# A nanobody against an aryl carrier-like protein

The surface this nanobody covers is a patch of helices and connecting loops on an aryl carrier-like protein from Actinomycetes, where charged and nonpolar side chains lie close together. No affinity has been measured here, and every structure and outcome is a computed prediction.

Target sequence: MALTMQQIREDVADVLGEDPADIPDDENLADYGLDSVRLMSLVERWRREHGADITFVALAERPAIEAWSPLLGAEA

Starting nanobody: QVQLVESGGGLVQAGDSLRLSCAASGRTDSILAVAWFRQAPGKEREFVAAILWRRGKTYYADSVRGRFTISKDNAKNTVNLRMNSLKSEDTAIYYCAAAPEGIIINFTEAENYDYWGQGTQVTVSS

Backbone model:
């Protein structure tokens, strides 16, 4: 089952300890405290819970929600 | 390029306070984070505190949490470390370091920081 944009925002906010409303889709998540540990946590969660075909390297290339949505199948 | 210059070190007594400053110059718009590391004689460099350049979120090593405060003065491009309740174990050379924006790093790992100052000595006696 593909992730929704809302679920992606919620999962990102959860690992960062932020409110989902405070994280814009187009900003670099490293500026919001995303590090290698938190990013790997997201990768493992999305692989486990949604069967996502993603890698740490693919997400780290451009760490922004809008860059991740097509990789996670959450396009509108 | 980013250049960092530390100041404010010195000799103090246990229980005293001290304020370190790190002045950043050059391409400061490319900084992700600034951190303080310290190295005592014969020991490995250890993480003290970090601040995200744009958002101001702070991180502290457990050994300094509640005693040290990291902050940023945007007008002066200066990161400060206020050190309260100093202990002899805090004696070290303190280094300011900056990591570039655009990459995912572990904020506590010295190897993730590309730019370093020369260091400033803090000595806490008796």
């Amino acid at each position: 089952m593909a992730l929704t944009m809302q679920q992606i925002r919620e999962d990102v906010a959860d690992v960062l300890g932020e409110d989902p409303a405070d994280i814009p889709d187009d900003e670099n998540l490293a500026d919001y405290g995303l590090d290698s540990v938190r990013l790997m946590s997201l990768v493992e969660r999305w692989r486990r819970e949604h069967g996502a075909d993603i890698t740490f390297v693919a997400l780290a290339e451009r760490p922004a929600i809008e860059a991740w949505s097509p990789l996670l199948g959450a396009e509108a | 390029q980013v250049q960092l210059v530390e100041s404010g070190g010195g000799l103090v007594q246990a229980g005293d306070s001290l304020r370190l400053s790190c002045a950043a110059s050059g391409r400061t718009d490319s900084i992700l984070a600034v951190a303080w590391f310290r190295q005592a004689p014969g020991k490995e460099r250890e993480f003290v505190a970090a601040i995200l350049w744009r958002r101001g979120k702070t991180y502290y090593a457990d050994s300094v949490r509640g005693r040290f405060t990291i902050s940023k003065d945007n007008a002066k491009n200066t990161v400060n470390l206020r050190m309260n309740s100093l202990k002899s174990e805090d004696t070290a050379i303190y280094y300011c370091a900056a990591a570039p924006e655009g990459i995912i790093i572990n904020f506590t790992e010295a190897e993730n920081y590309d730019y370093w100052g020369q260091g400033t000595q803090v000595t806490v006696s008796s």

Residues are numbered sequentially along each chain, without an antibody numbering scheme. Swaps are always in the binder, mostly in its binding loops, CDR1, CDR2 and CDR3. Each design is built on the baseline, the best design so far, and compared with it. The starting nanobody, which has no reliable modelled pose on the target, is the first baseline.

## Around the target's Asp35 to Arg38

Is Y59R/I105P tolerated without loss of predicted affinity?

Prediction: Yes, and affinity even improves. The nanobody now settles into a pose. Its Arg59, in CDR2, lies near the target's like-charged Arg38, while its Pro105, in CDR3, grazes the target's Asp35, Ser36 and Val37. These contacts hardly explain the gain, though proline may help by stiffening the loop. Both swaps enter the baseline.

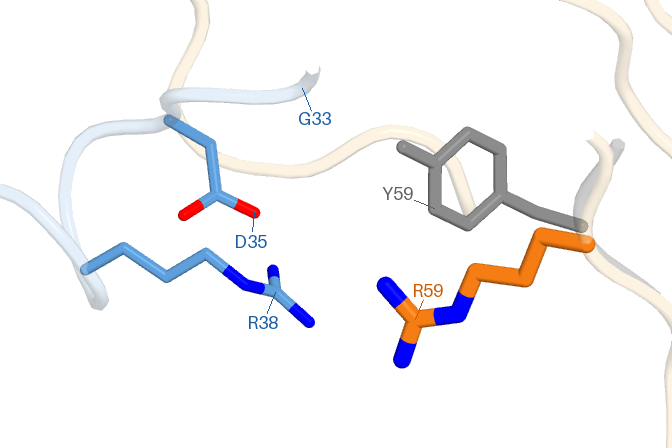
Y59R beside the target's Gly33, Asp35 and Arg38, with the old side chain gray, the new one orange and target residues blue, as in all close-ups. Throughout, dashed lines are the polar contacts of just the one model drawn; the text follows the consensus of the predictions, so the two can differ.

Does R59H/P105T lose or gain predicted affinity relative to the baseline?

Prediction: It loses a great deal. No dependable pose remains. Histidine should ease repulsion from the target's Arg38, but it lacks arginine's reach, and threonine releases proline's hold on the backbone. Either change could be responsible.

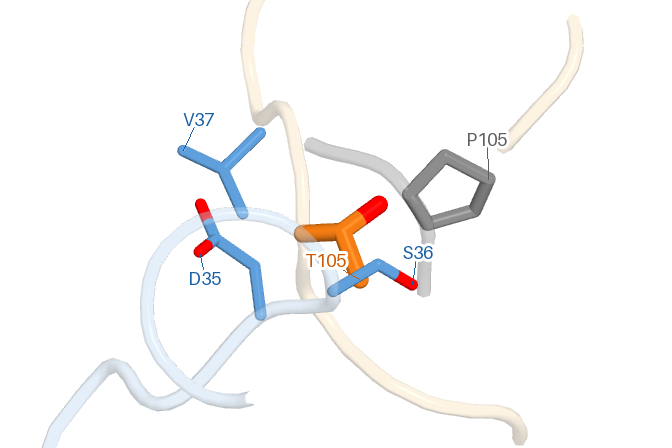
P105T, laid onto the earlier pose, near the target's Asp35, Ser36 and Val37.

## Around the target's Ala30 to Gly33

How is R55D/F107N expected to fare against the target?

Prediction: It fares far worse. In the baseline, the binder's Arg55 (CDR2) rests on the target's Asp31 and Tyr32 and hydrogen bonds to that tyrosine, while its Phe107 (CDR3) covers the target's Gly33. The variant has no convincing pose. Placing an aspartate near Asp31 plausibly causes repulsion, although the lost ring may also matter.

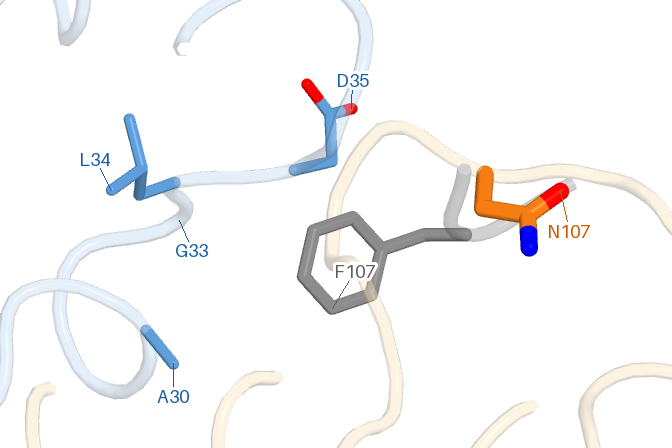
F107N, laid onto the earlier pose, near the target's Ala30, Gly33, Leu34 and Asp35.

Is L52W a help, a hindrance, or neither for predicted binding?

Prediction: A help. The binder's Leu52, in CDR2, leans on the target's Tyr32. Tryptophan instead lies against Asp31 and Gly33 and hydrogen bonds to the backbone of Ala30. Its flat ring suits the exposed backbone at a glycine, and its NH offers a donor that leucine's side chain lacks.

The neighbors adjust too. The binder's Lys57 meets the target's Glu18, and Pro105 forms backbone hydrogen bonds with the target's Ser36 and Val37. The binder's Arg55 leaves Asp31, and its Ile103 leaves Ala30 and Leu34. Trp52 is carried forward.

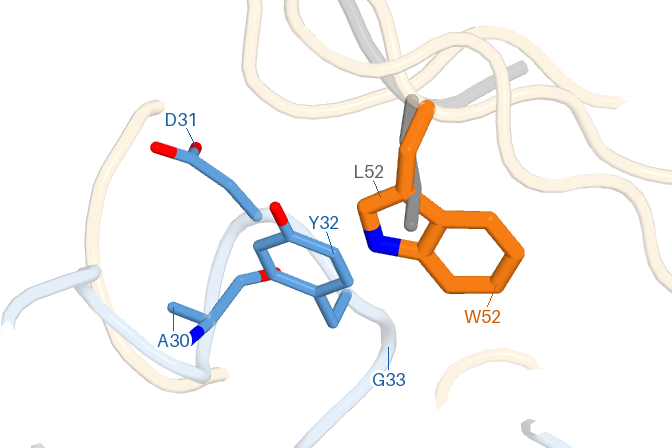
L52W beside the target's Ala30, Asp31, Tyr32 and Gly33.

## CDR3 at the target's Val37

Claim: G102M/N106S is a better predicted binder than the baseline. Agree or disagree?

Prediction: Disagree; it binds much worse. The binder's Gly102 brushes the target's Ala30, whereas methionine finds no lasting partner. The binder's Asn106 sits against Val37, but the shorter serine only skims Val37 and Asp35. Arg55 regains the target's Asp31, yet thinner packing or the loss of glycine's flexibility may outweigh that.

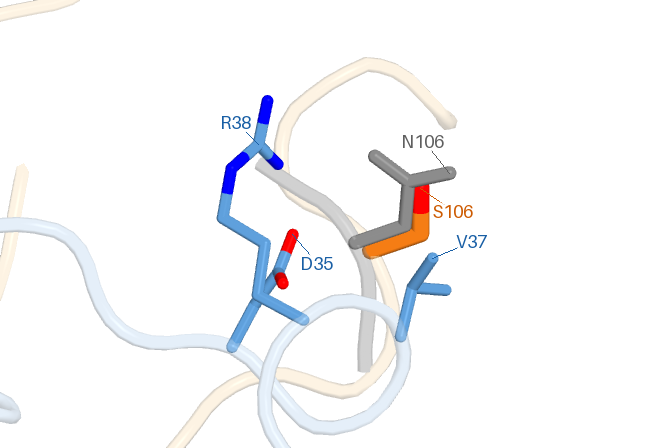
N106S near the target's Asp35, Val37 and Arg38.

## The target's Glu18 and Glu27

Can the binder take R55M/K57V and keep its predicted affinity?

Prediction: No, affinity falls sharply. In CDR2, Arg55 forms a salt bridge with the target's Glu27, and Lys57 forms one with Glu18. Methionine and valine still touch the target's Tyr32, and methionine also touches Asp31, but neither can pair with a carboxylate. Nonpolar contact seems a poor substitute for charge here.

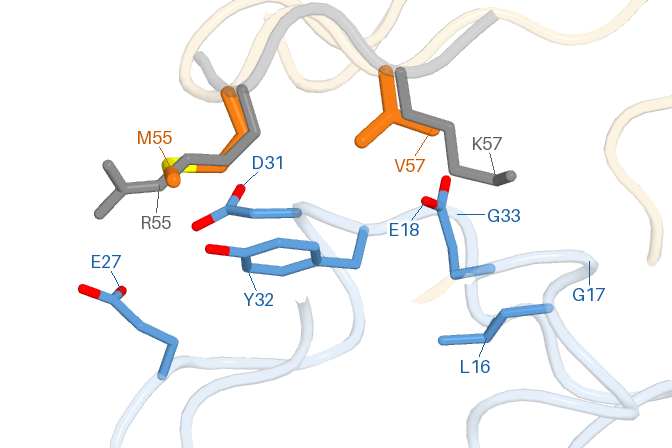
R55M/K57V among the target's Glu18, Glu27, Asp31 and Tyr32.

Is K57M/I103R expected to gain or lose affinity?

Prediction: It loses heavily. The pose becomes uncertain. Methionine resembles the binder's Lys57 in shape but cannot keep the salt bridge to the target's Glu18. Ile103, in CDR3, lies against the target's Asp35, Ala60 and Pro63, a partly nonpolar spot that may not accommodate arginine. The two effects cannot be separated.

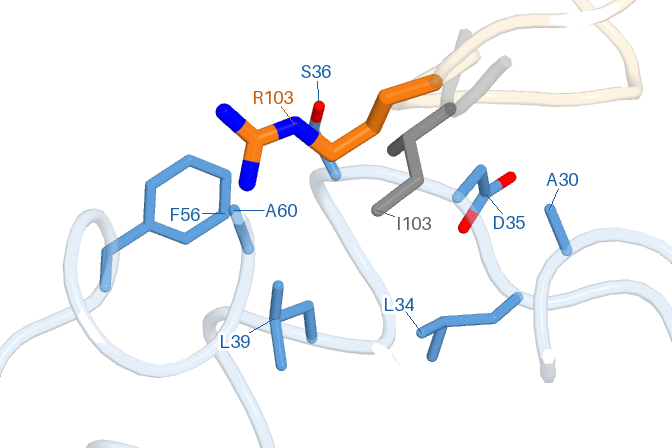
I103R, laid onto the earlier pose, near the target's Leu34, Asp35, Phe56 and Ala60.

## CDR3 at the target's Asp35

How does F107T/N112D compare with the baseline in predicted binding?

Prediction: It fares better. The binder's Phe107 packs against the target's Arg38 and makes a backbone hydrogen bond to Asp35. Threonine both nestles against Asp35 and hydrogen bonds to it, as suits a small hydroxyl side chain beside a carboxylate. The binder's Arg59 now touches Gly33 and bonds to its backbone, and Arg55 returns to Asp31. Some packing is given up: Trp52 on the target's Asp31, Lys57 on Glu18 and Ile103 on Asp35.

Position 112, also in CDR3, makes no stable target contact as either residue. Threonine is thus the more visible explanation, but an indirect effect of Asp112 remains possible. Both swaps join the baseline.

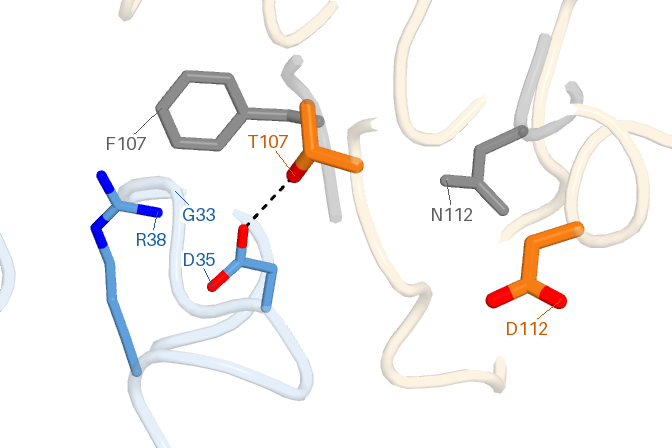
F107T/N112D, with the target's Gly33, Asp35 and Arg38.

## CDR2 along the target's Glu18 and Ala30 to Gly33

What is the verdict on R54Y/K57R for predicted binding: help, hindrance, or neither?

Prediction: A major hindrance. The binder's Arg54 forms a salt bridge with the target's Asp31. Its Lys57 pairs with Glu18, rests on Tyr32 and hydrogen bonds to the backbone of Leu16. The variant cannot be placed with confidence. Tyrosine removes a charge, and arginine, though still positive, may fit lysine's niche poorly.

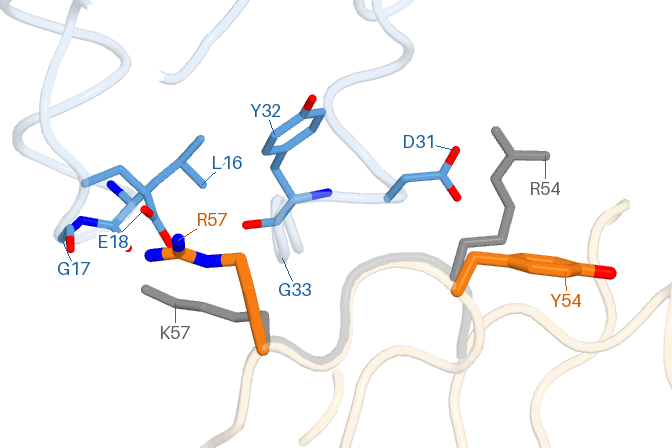
R54Y/K57R, laid onto the earlier pose, near the target's Leu16, Glu18, Asp31 and Tyr32.

Claim: W52L improves predicted binding. Agree or disagree?

Prediction: Disagree; it binds far worse. Without the binder's Trp52 bonding to the target's Ala30 backbone and covering Gly33, no reliable pose emerges. Because this is a lone swap, it shows that the modelled interface still depends on tryptophan after the changes in CDR3.

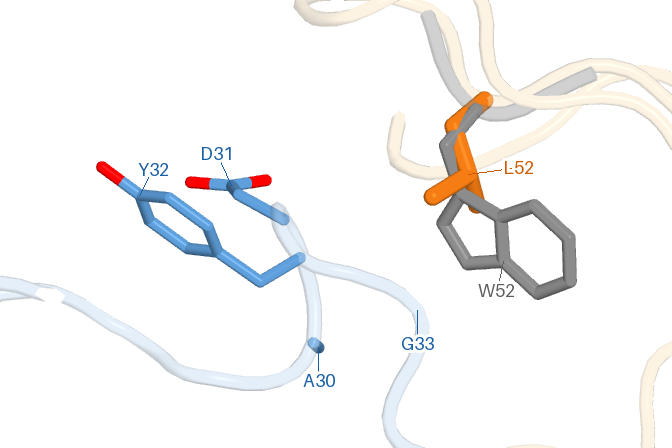
W52L near the target's Ala30, Asp31, Tyr32 and Gly33.

Is W52L/P105F tolerated without a drop in predicted affinity?

Prediction: No, the drop is large. This variant does have a pose, with the binder's Leu52 against the target's Asp31 and Tyr32, but the bond to Ala30 is gone. Phe105 keeps proline's backbone hydrogen bond to the target's Ser36, so that bond does not require proline.

The binder's Ile104 gains Leu39 and Ala60, and Lys57 trades packing on Tyr32 for a bond to its backbone. Arg54 stops packing on Asp31, as does Arg59 on Gly33. Losing tryptophan could account for the result by itself.

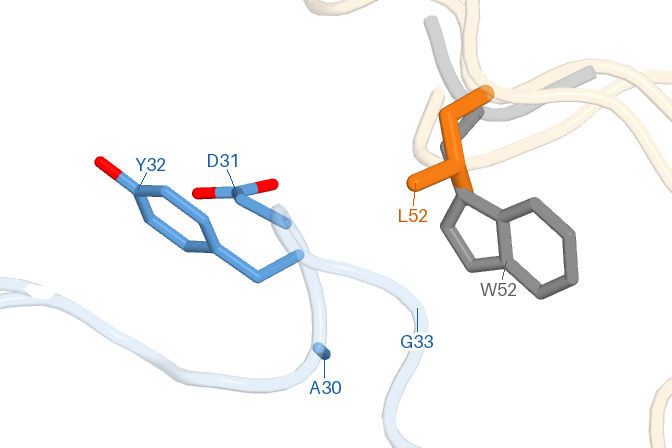
W52L beside the target's Ala30 to Gly33.

## The target's Asp31, Asp35 and Ser36

Does predicted affinity rise or fall with R59K/N106F?

Prediction: It falls steeply. The binder's Arg59 now bonds to the target's Gly33 backbone and forms a salt bridge with Asp35, despite the nearby Arg38. Lysine keeps the charge but lacks the broad guanidinium group that can serve both partners. The binder's Asn106 only grazes Ser36 and Val37, where phenylalanine may be too bulky. No trustworthy pose survives to tell these explanations apart.

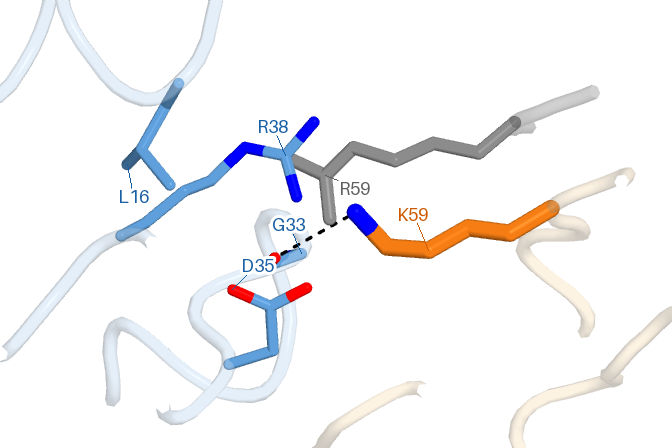
R59K near the target's Leu16, Gly33, Asp35 and Arg38.

How well is R54N/P105H expected to bind beside the baseline?

Prediction: Much less well. The model no longer settles on a pose. Asparagine cannot replace the salt bridge between the binder's Arg54 and the target's Asp31, and histidine may loosen the stretch where Pro105 bonds to the target's Ser36. This echoes the design with tyrosine at 54, though both include a second swap.

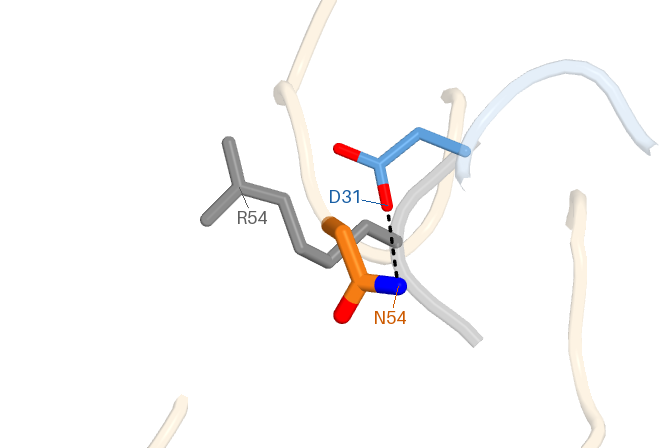
R54N beside the target's Asp31.

## Between the target's Ala30 and Pro63

Does I104F help or hinder predicted binding, or do neither?

Prediction: It hinders. The binder's Ile104, in CDR3, packs against the target's Asp35, Ser36 and Pro63. Phenylalanine keeps these and adds Ala30, Leu34, Leu39 and Ala60. An aromatic ring looks well suited to such nonpolar neighbors, so the contacts do not explain the loss. Crowding is one possibility, and touching more of the target evidently need not improve a design.

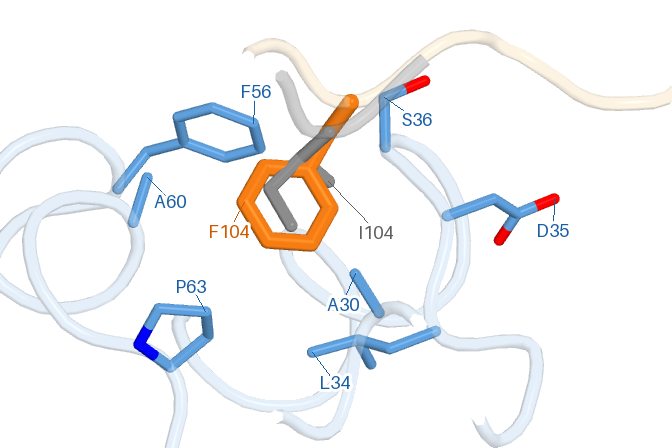
I104F among the target's Ala30, Leu34, Asp35, Ser36, Ala60 and Pro63.

Claim: L32N/T107F outdoes the baseline in predicted binding. Agree or disagree?

Prediction: Disagree; it is far weaker. The binder's Leu32, in CDR1, makes a nonpolar contact with the target's Ala30, for which asparagine is a poor match. Phenylalanine at 107 removes the hydroxyl that can bond to the target's Asp35. The variant has no clear pose, and either swap may contribute.

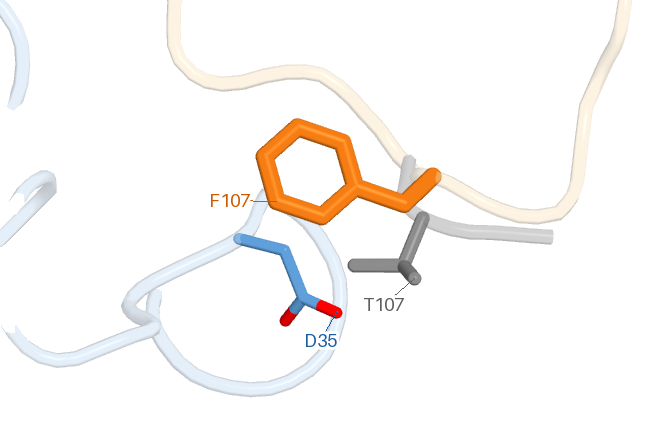
T107F beside the target's Asp35.

Does predicted affinity hold up under W52L/T107F?

Prediction: No, much of it is lost. The binder's Leu52 touches the target's Tyr32 and its Phe107 covers Gly33 and Asp35, but the hydrogen bonds these positions made to Ala30 and Asp35 disappear. The binder's Ile104 gains Ala60, while Lys57 and Arg59 lose their packing on Tyr32 and Gly33. Since W52L is damaging alone, the cost of T107F remains unknown.

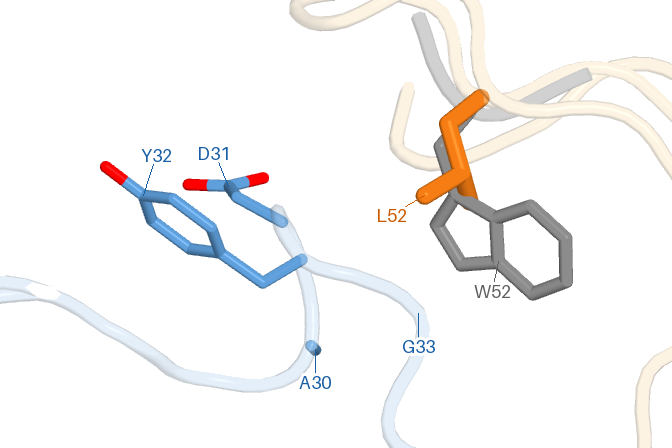
W52L with the target's Ala30, Asp31, Tyr32 and Gly33.

Would L32F/I104P be expected to gain affinity or lose it?

Prediction: It loses a great deal. No credible pose is found. Phenylalanine adds bulk where the binder's Leu32 meets the target's Ala30. Proline removes the branched side chain that Ile104 sets against the target's Asp35, Ser36 and Pro63, and next to Pro105 it may also distort CDR3.

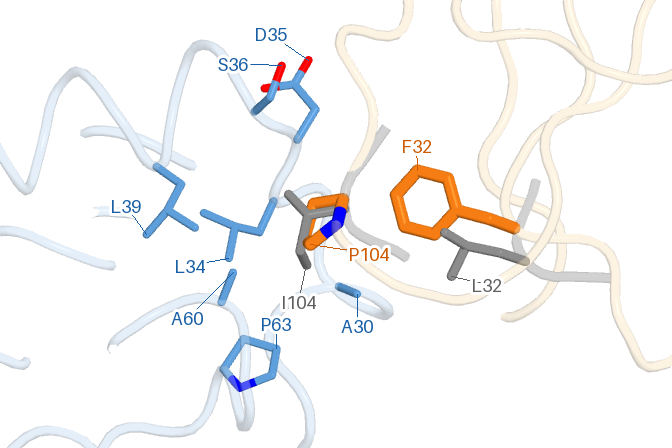
L32F/I104P near the target's Ala30, Asp35, Ser36 and Pro63.

## What the target wants from a binder

The best design overall carries L52W/Y59R/I105P/F107T/N112D. It is predicted to bind far better than the starting nanobody, with moderate confidence in the modelled interface.

Final sequence: QVQLVESGGGLVQAGDSLRLSCAASGRTDSILAVAWFRQAPGKEREFVAAIWWRRGKTRYADSVRGRFTISKDNAKNTVNLRMNSLKSEDTAIYYCAAAPEGIIPNTTEAEDYDYWGQGTQVTVSS

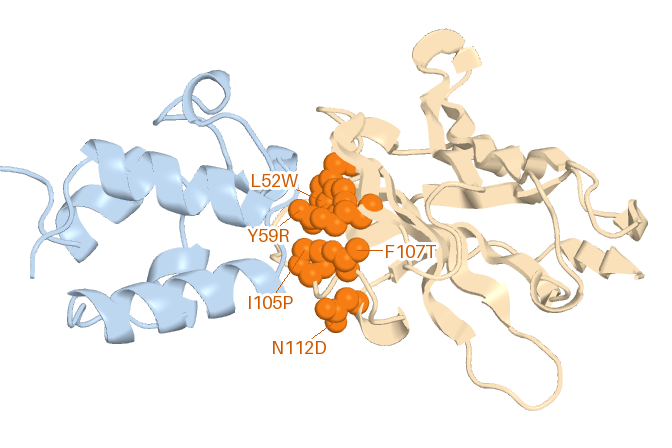
The final complex, with the target pale blue, the binder pale orange and side chains that differ from the start as orange spheres.

The predictions favor a positively charged CDR2 facing the target's acidic residues: Arg54 for Asp31, Arg55 for Glu27, Lys57 for Glu18 and Arg59 for Asp35. They most clearly favor tryptophan at binder position 52, covering the target's Gly33 and bonding to the Ala30 backbone.

Elsewhere they favor compact side chains: the binder's Leu32 on Ala30, Ile104 against Asp35, Ser36 and Pro63, Pro105 with its backbone bonded to Ser36, and Thr107 bonded to Asp35. Only positions 52 and 104 are varied alone, so the other preferences are inferred from paired swaps and contacts.

The predictions argue against leucine at 52, phenylalanine at 104, and neutralizing or reversing the CDR2 charges. Even exchanging lysine and arginine at 57 or 59 warrants caution, since this surface appears to need the shape of a side chain as well as its charge.